Researcher: A lone lysine juts from a strand beside a patch of hydrophobic side chains on our target, a cupin domain protein from Eubacteriales. The binder is a nanobody, and numbering runs sequentially along each chain, without an antibody scheme.

The target is: MNLNNNDIIKVANIDNIDEGKEIIAMNKKFKTICFVFDVGKGLPNHTHNGYASVLVYDGSVSLEFVNGEKYELNKGDFMPFDARIEHNVIARSKSKVLVTISESLAE

The starting nanobody is: QVQLVESGGGLVQAGGSLRLSCAASRRSDIEFDEAWFRQAPGKEREFVAKIMYRGGSTTYGDSVKGRFTISRDKGKNTVYLQMDSLKPEDTAVYYCAADLDGLDLVQAEFFDYWGQGTQVTVSS

Folding the sequences together gives this model.
């Protein structure tokens, strides 16, 4: 049994995160990071070995996959995806986004 | 509050080998991904190599592929950079860096913690 106490289990208020990034959830199964991006900034092309999601808390972003699929996301949009496919997330306006990355639940 | 300490830098002749070490604070049990960057005089900081905590996957900068190897000893909380076939252009201050977000990103702005750096000098 793993008794690691590095987990983040506390209330996070996203309105109070004004710049940079903050890890708001961390445990053995998933992490959630709040990113604040100025227009034109974001996460360049990358992968994660698992599934992920993006929630646009404020602003607007594009999500583009290496296979050419592109999604325009606005405030309130939630997009789950297979992060093993190379992708990027680029702010179209000043944005606050929640990115969750996860381990496999079942196979 | 992760502290990273690099060691193993020094002077080496071209064609030689050197191994850098990055030790993380013993009080830190957190999972973090670790990378090496380098900065030569008058140049921007350059990504060298990254190792992911989960799965142990590695990524290398184009200028070092095939010559450098990054590895981790979780028992010692230490990451190594084995540098083989060294060239004068490998001369730089080498920095260890770490991030907690778990994303496979190699740009310096995504790393939260940085060591002080260790000098590597490769003479012809």
């Amino acid at each position: 049994m793993n008794l690691n106490n590095n987990d983040i289990i506390k209330v996070a208020n996203i309105d109070n995160i004004d710049e940079g990034k903050e890890i708001i959830a961390m445990n053995k199964k998933f992490k959630t990071i709040c990113f604040v991006f100025d227009v034109g900034k974001g996460l360049p092309n990358h992968t994660h070995n698992g599934y992920a999601s993006v929630l646009v808390y404020d602003g607007s972003v594009s999500l583009e996959f290496v296979n050419g699929e592109k999604y325009e996301l606005n405030k309130g949009d939630f997009m789950p995806f297979d992060a093993r496919i190379e992708h990027n997330v680029i702010a179209r306006s000043k944005s606050k986004v929640l990115v969750t990355i996860s381990e496999s639940l079942a196979e | 509050q992760v502290q990273l300490v690099e060691s193993g830098g020094g002077l080496v002749q071209a064609g030689g080998s050197l191994r850098l070490s990055c030790a993380a604070s013993r009080r830190s049990d957190i999972e973090f991904d670790e990378a090496w960057f380098r900065q030569a005089p008058g140049k921007e900081r350059e990504f060298v190599a990254k190792i992911m905590y989960r799965g142990g996957s590695t990524t290398y900068g184009d200028s070092v592929k095939g010559r450098f190897t990054i590895s981790r000893d979780k028992g010692k909380n230490t990451v190594y950079l084995q540098m083989d076939s060294l060239k004068p252009e490998d001369t730089a201050v080498y920095y260890c860096a770490a991030d907690l977000d778990g994303l496979d990103l190699v740009q310096a702005e995504f790393f939260d913690y940085w060591g002080q750096g260790t000098q590597v000098t490769v003479s012809s």

How do the two meet?

Modeller: The structures here are computed, and every shift in binding is likewise a prediction, with no measurement behind it. That lysine is the target's Lys21, and it forms salt bridges with the binder's Asp101 and Asp112. Both belong to CDR3, which supplies most of the interface. CDR1 reaches the target's Asn6, while Arg54 in CDR2 pairs with the target's Glu103.

Researcher: The first step changes the binder's Phe32 to Tyr, in CDR1. What happens?

Modeller: Predicted affinity is about the same. Neither ring makes a lasting contact with the target, so the added hydroxyl has no evident partner there. The starting design remains the running best.

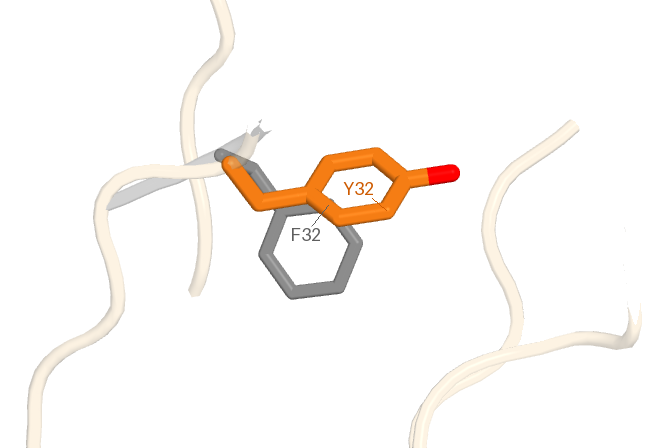
Phe32 to Tyr, with the old side chain gray and the new one orange; target residues, blue in close-ups, are too distant to appear here. In every panel, a dashed line is a polar contact in that particular model; the text follows the consensus of the predictions, so the two can differ.

Researcher: What about Leu103 to Val, in CDR3?

Modeller: The modelled interaction gets much weaker. The binder's leucine nestles among the target's Phe35, Leu43, His46 and Ile101, whereas the valine variant cannot be placed reliably. Valine is shorter and branches right beside the backbone, so it probably cannot fill that hydrophobic space in the same way. Leucine stays.

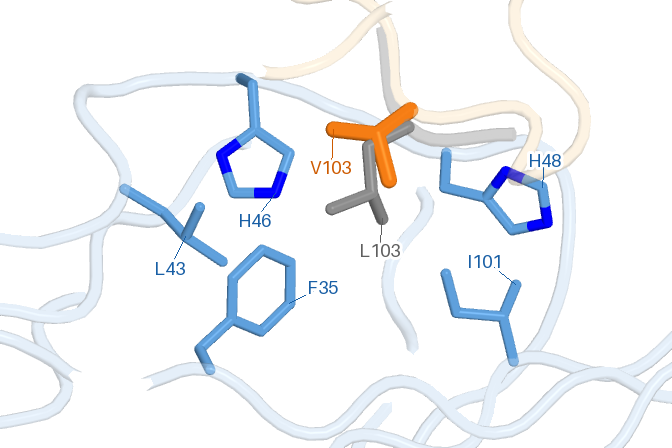
Leu103 to Val, with the target's Phe35, Leu43, His46, His48 and Ile101.

Researcher: And Leu100 to Asp together with Asp101 to Trp, in the same loop?

Modeller: That variant is less likely to bind, by the model, and is dropped. Leu100 lies against the target's Ile23 and hydrogen-bonds through its backbone to the target's Lys31. Asp101 touches the target's Ile33 as well as pairing with Lys21. The new residues have no trustworthy placement. A charge beside Ile23 could be costly, as could the bulk of tryptophan, but this step cannot separate them.

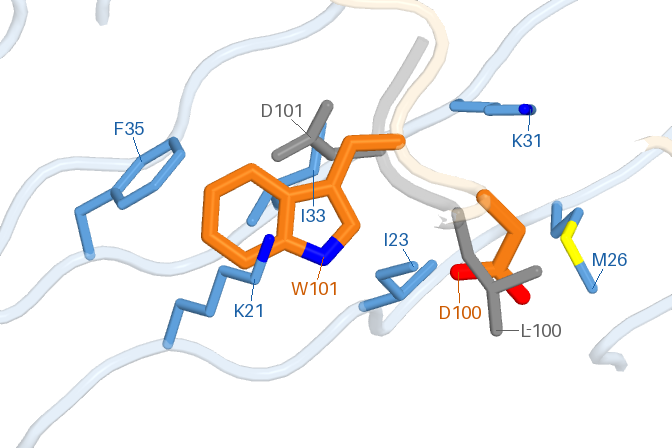
Leu100 to Asp and Asp101 to Trp, laid onto the earlier design's pose, with the target's Lys21, Ile23, Lys31 and Ile33 among those drawn.

Researcher: How does Gln107 to Phe fare, further along CDR3?

Modeller: Predicted affinity decreases sharply, so glutamine is kept. Gln107 rests against the target's Pro44, and with phenylalanine no dependable arrangement emerges. Aromatic rings often stack well on proline, so that contact alone doesn't explain the loss.

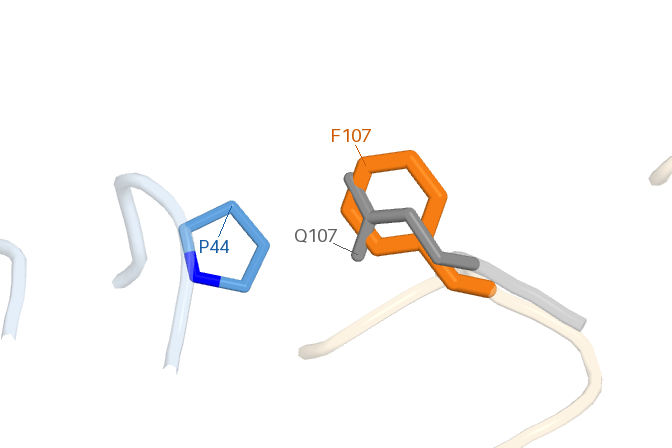
Gln107 to Phe, beside the target's Pro44.

Researcher: The next step pairs Asp101 to Phe with Asp104 to Asn, both in CDR3. What is the result?

Modeller: Predicted affinity is higher, and this becomes the running best. Phe101 gives up the salt bridge and lies across the target's Lys21, Ile23 and Ile33. Asn104 keeps the aspartate's backbone-to-backbone hydrogen bond with the target's Thr47. Nearby, the backbones of the binder's Gly102 and Glu109 gain hydrogen bonds to the target's His48 and Lys21, respectively. The binder's Phe110 loses its backbone bond to Lys21, and its Leu103 loses touch with the target's Leu43.

A ring plausibly suits the isoleucines and the lysine's hydrocarbon stem, but removing the charge at 104 may matter too, so neither mutation can take the credit alone.

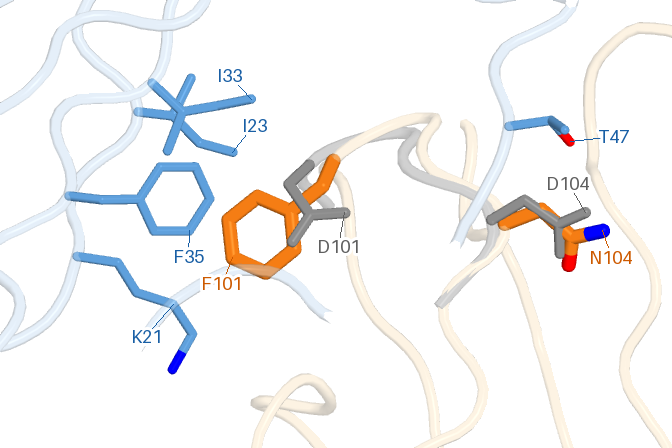
Asp101 to Phe and Asp104 to Asn, with the target's Lys21, Ile23, Ile33, Phe35 and Thr47.

Researcher: On that design, what does Leu100 to Arg do?

Modeller: The modelled interaction gets stronger, and arginine is carried forward. The backbone hydrogen bond to the target's Lys31 survives. Where leucine touches the target's Ile23, arginine lies along Met26 and hydrogen-bonds to Asn6. It seems to suit this spot by offering a long nonpolar stem with a polar tip, a reach that the aspartate tried earlier lacks.

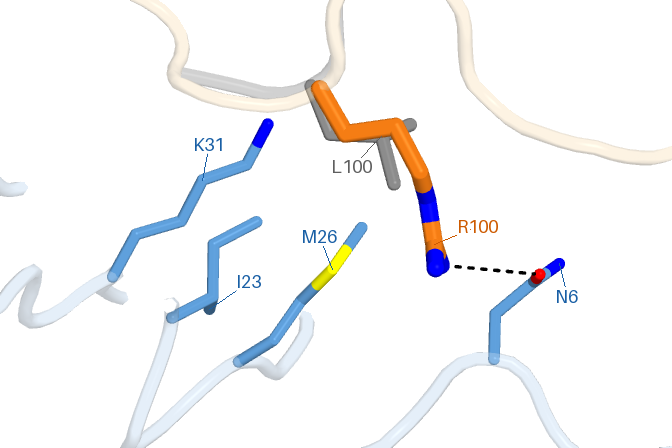
Leu100 to Arg, with the target's Asn6, Ile23, Met26 and Lys31.

Researcher: What about its CDR3 neighbour, Asp99 to Asn?

Modeller: This is expected to be a far weaker binder, and it is set aside. Asp99 has no persistent contact with the target, yet the asparagine variant has no reliable placement. The contacts don't account for that. One possibility is that the negative charge helps hold CDR3 in shape from within the nanobody.

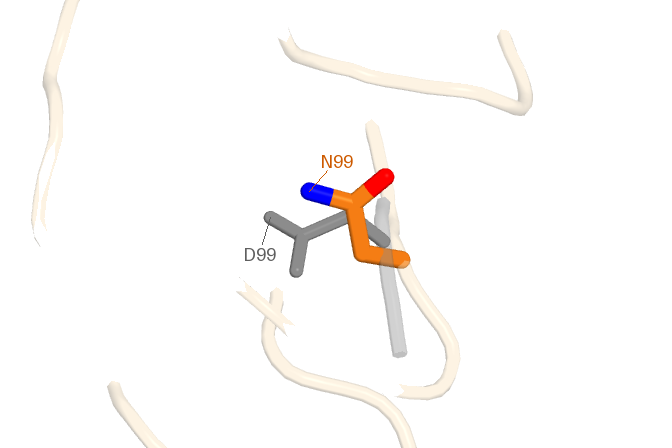
Asp99 to Asn, laid onto the earlier design's pose, with no target residue near enough to draw.

Researcher: And Phe110 to Tyr, toward the end of CDR3?

Modeller: Predicted affinity is lower. Phe110 sits against the target's Leu43 and Pro44. Tyrosine keeps those contacts, touches the target's Lys21 and hydrogen-bonds to the backbone of Gly42, but the binder's Gln107 comes away from Pro44. Accommodating the hydroxyl may shift the loop at a cost the new bond doesn't repay. Phenylalanine stays.

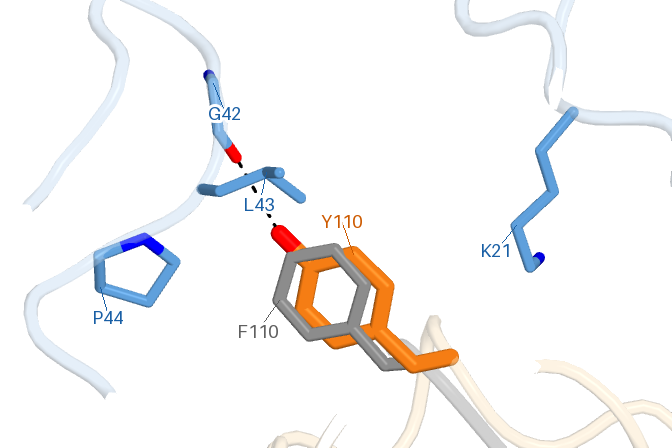
Phe110 to Tyr, with the target's Lys21, Gly42, Leu43 and Pro44.

Researcher: What if the mutation is Phe110 to Ala?

Modeller: The design is less likely to bind than the running best, by the model. Alanine loses the ring's contacts with the target's Leu43 and Pro44. Its backbone bonds to the target's Lys21, and the binder's Leu103 regains Leu43, apparently without making up the difference. Together with the tyrosine result, this suggests that the surface prefers a plain hydrophobic ring, and Phe110 is retained.

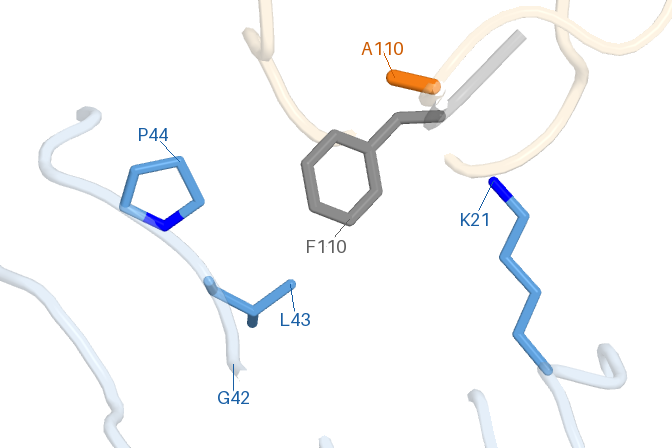
Phe110 to Ala, with the target's Lys21, Gly42, Leu43 and Pro44.

Researcher: How about Asn104 to His?

Modeller: There is no real change in predicted affinity. Histidine preserves the backbone bond with the target's Thr47, and also leans on that threonine and makes a further hydrogen bond to it. Meanwhile, the binder's Leu103 loses contact with the target's Phe35. The gains and the loss may cancel, and the running best keeps Asn104.

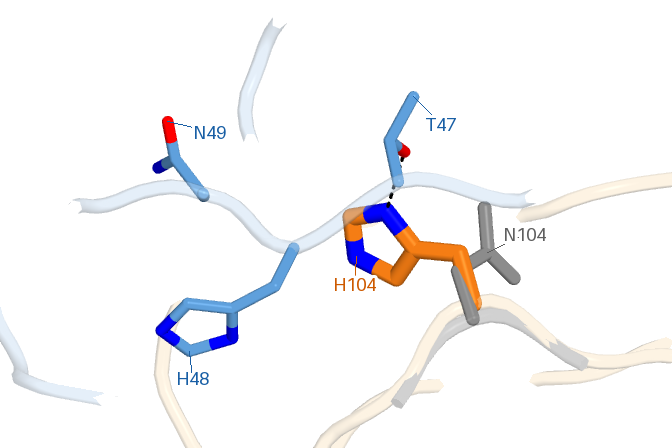
Asn104 to His, with the target's Thr47, His48 and Asn49.

Researcher: What comes of Phe101 to Tyr?

Modeller: Predicted affinity increases, making this the running best. Tyrosine covers the same target residues as phenylalanine, Lys21, Ile23 and Ile33, so the contacts offer no clear reason. Its hydroxyl might be more comfortable at a partly exposed edge near the lysine, though no new hydrogen bond appears.

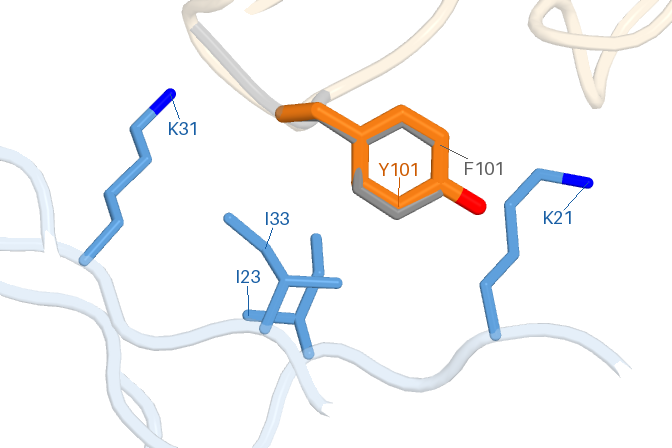
Phe101 to Tyr, with the target's Lys21, Ile23, Lys31 and Ile33.

Researcher: Over in CDR1, what does Ile30 to Leu do?

Modeller: The modelled interaction is about as strong as before, and isoleucine stays. Ile30 only grazes the target's Asn5 and Asn6, while leucine settles against Asn6. However, the binder's Asp29 loses its backbone bond to Asn6, and the binder's Glu31 loses both its contact with the target's Met26 and its salt bridge to the target's Lys31. CDR1 seems able to trade contacts with little net effect.

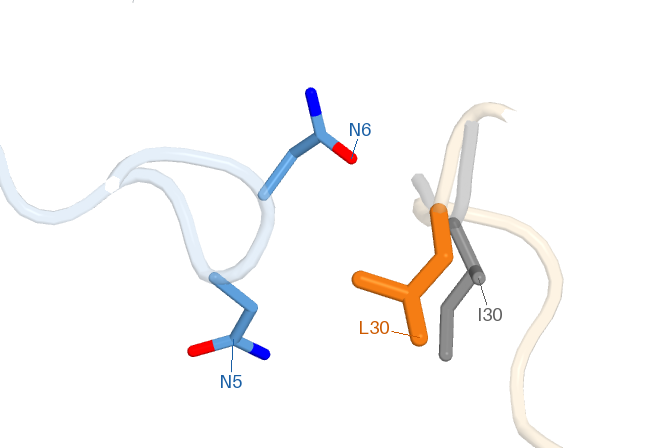
Ile30 to Leu, with the target's Asn5 and Asn6.

Researcher: And Tyr101 to Arg, back in CDR3?

Modeller: By the model, that design is far less likely to bind. Tyrosine's fit over the target's Lys21, Ile23 and Ile33 gives way to a complex too uncertain to read contacts from. A positive charge would plausibly be repelled by Lys21 and poorly accommodated by the isoleucines, even though arginine is favored just one position earlier. Tyr101 is kept.

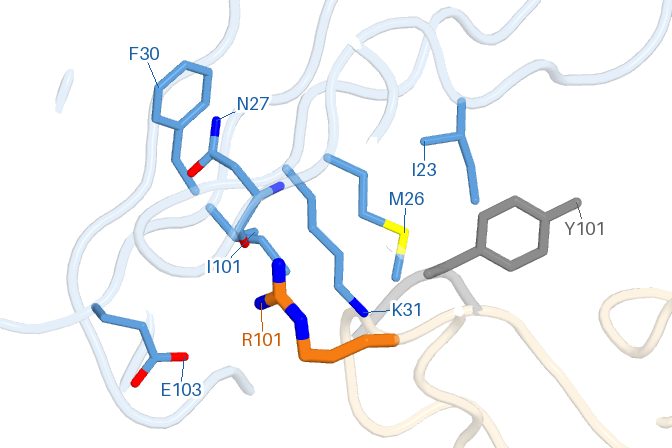
Tyr101 to Arg, laid onto the earlier design's pose, with the target's Ile23, Met26, Asn27, Phe30, Lys31, Ile101 and Glu103.

Researcher: What happens when Ile30 to Leu and Asp99 to Asn come together?

Modeller: Predicted affinity decreases, and neither is kept. Leu30 makes firmer contact than isoleucine with the target's Asn5 and Asn6, while position 99 still has no stable partner on the target. The binder's Glu31 again loses the target's Met26 and Lys31, and the binder's Arg54 is no longer near that lysine's like charge. Since Leu30 alone makes little difference, Asn99 is the likelier cause.

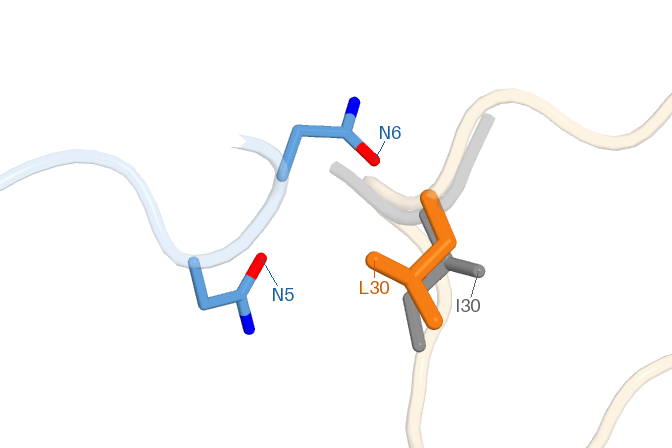
Ile30 to Leu, one mutation of the pair, with the target's Asn5 and Asn6.

Researcher: How does Ser28 to Thr fare, in CDR1?

Modeller: It leaves predicted affinity essentially level. Neither side chain engages the target consistently, so the extra methyl group presumably has little to act on. The running best is unchanged.

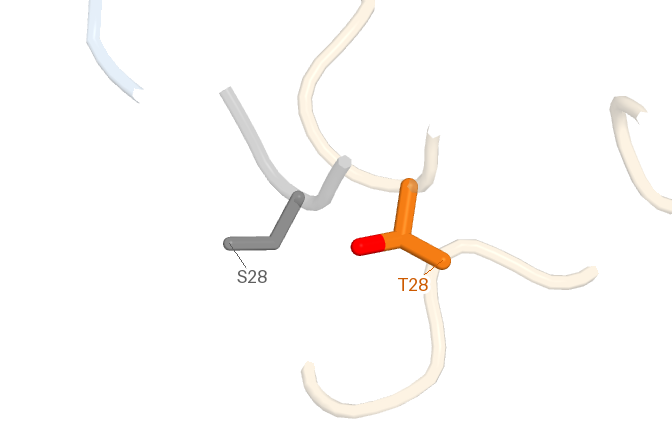
Ser28 to Thr, with no target residue close enough to show.

Researcher: What about Asp99 to Asn alone, now that Tyr101 is present?

Modeller: The modelled interaction gets weaker, so aspartate stays. Neither residue at 99 holds on to the target, but the binder's Glu31 loses its contacts with the target's Met26 and Lys31. Those also vanish with Leu30 alone at no apparent cost, so they are an incomplete explanation. An indirect role for Asp99 in shaping the loop remains a reasonable inference.

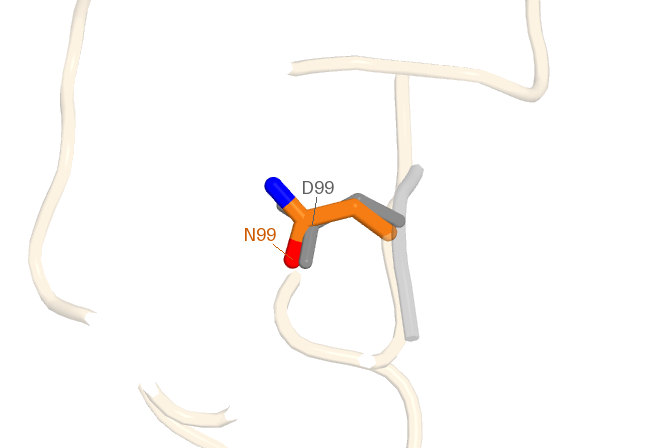
Asp99 to Asn, with no target residue within drawing range.

Researcher: And Ser28 to Thr combined with Tyr101 to Asp?

Modeller: This is expected to bind about as well as the running best, which stays in place. Thr28, like serine, makes no lasting contact. Asp101 leaves the target's Ile23 and Ile33 but still touches Lys21 and restores the salt bridge. The binder's Phe110 regains its backbone bond to Lys21, while Gly102 and Asn104 lose theirs to the target's His48 and Thr47. With Thr28 neutral on its own, charge pairing at 101 looks like an alternative to aromatic packing. That also cautions against crediting the earlier paired gain to Phe101 alone.

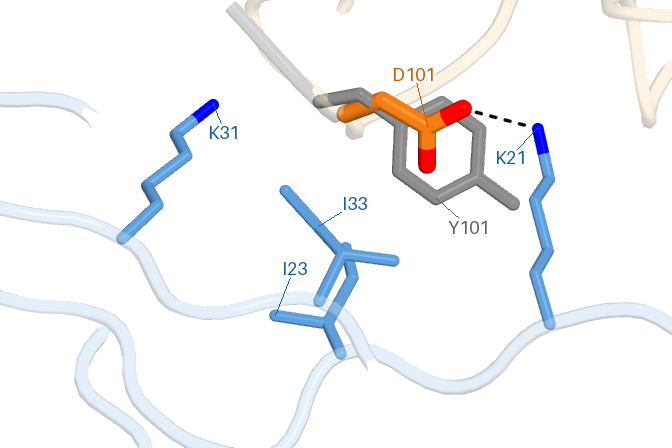
Tyr101 to Asp, with the target's Lys21, Ile23, Lys31 and Ile33.

Researcher: What does Asp99 to Asn do alongside Leu103 to Ile?

Modeller: Predicted affinity is much lower, and both are discarded. Position 99 remains without a stable target contact. Ile103 keeps leucine's contacts with the target's Phe35 and His46 and adds the target's Ile101, and the binder's Phe110 now touches Lys21. But the binder's Asn104 loses its backbone bond to Thr47, and its Asp112 loses the salt bridge to Lys21. The drop exceeds that for Asn99 alone in the same design, suggesting that isoleucine adds a cost. Like valine, it branches next to the backbone, which may distort the loop.

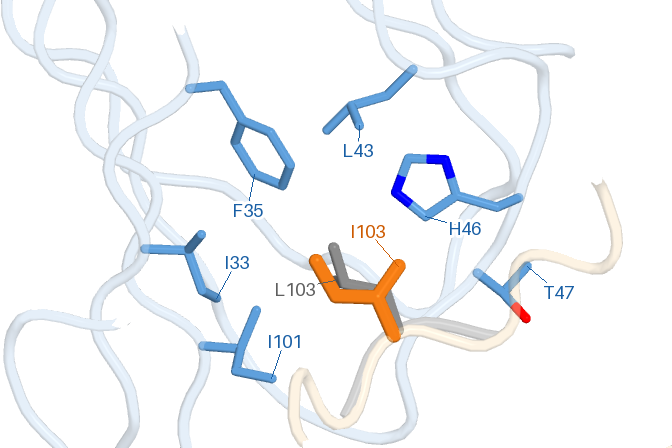
Leu103 to Ile, with the target's Ile33, Phe35, Leu43, His46, Thr47 and Ile101.

Researcher: Which design comes out best overall?

Modeller: The one carrying Leu100 to Arg, Asp101 to Tyr and Asp104 to Asn. It is expected to be a far stronger binder than the start, although its interface is predicted with only moderate confidence.

Its sequence is: QVQLVESGGGLVQAGGSLRLSCAASRRSDIEFDEAWFRQAPGKEREFVAKIMYRGGSTTYGDSVKGRFTISRDKGKNTVYLQMDSLKPEDTAVYYCAADRYGLNLVQAEFFDYWGQGTQVTVSS

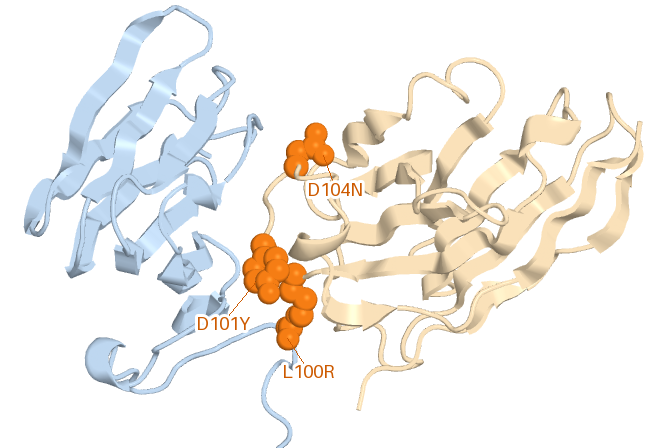
The whole final complex, with the target pale blue, the binder pale orange and the side chains that differ from the start as orange spheres.

Researcher: So what does this target want from a binder?

Modeller: The predictions favor an interface carried by CDR3, with CDR1 and CDR2 in support. At binder position 100 they favor arginine, long enough to lie on the target's Met26 and bond to Asn6. At 101 they favor tyrosine over the target's Lys21, Ile23 and Ile33, with aspartate pairing to that lysine as a comparable option. Position 103 suits leucine, against the target's Phe35 and His46. Position 104 meets the target's Thr47 through its backbone and accepts asparagine or histidine. The binder's Leu105, Gln107 and Phe110 gather around the target's Pro44, and its Asp112 pairs with Lys21, though Leu105 and Asp112 are never varied.

The predictions argue against valine or isoleucine at 103, arginine at 101, Asp100 combined with Trp101, phenylalanine at 107, and tyrosine or alanine at 110. They also favor keeping Asp99: it has no lasting contact with the target, yet every variant with asparagine there has lower predicted affinity.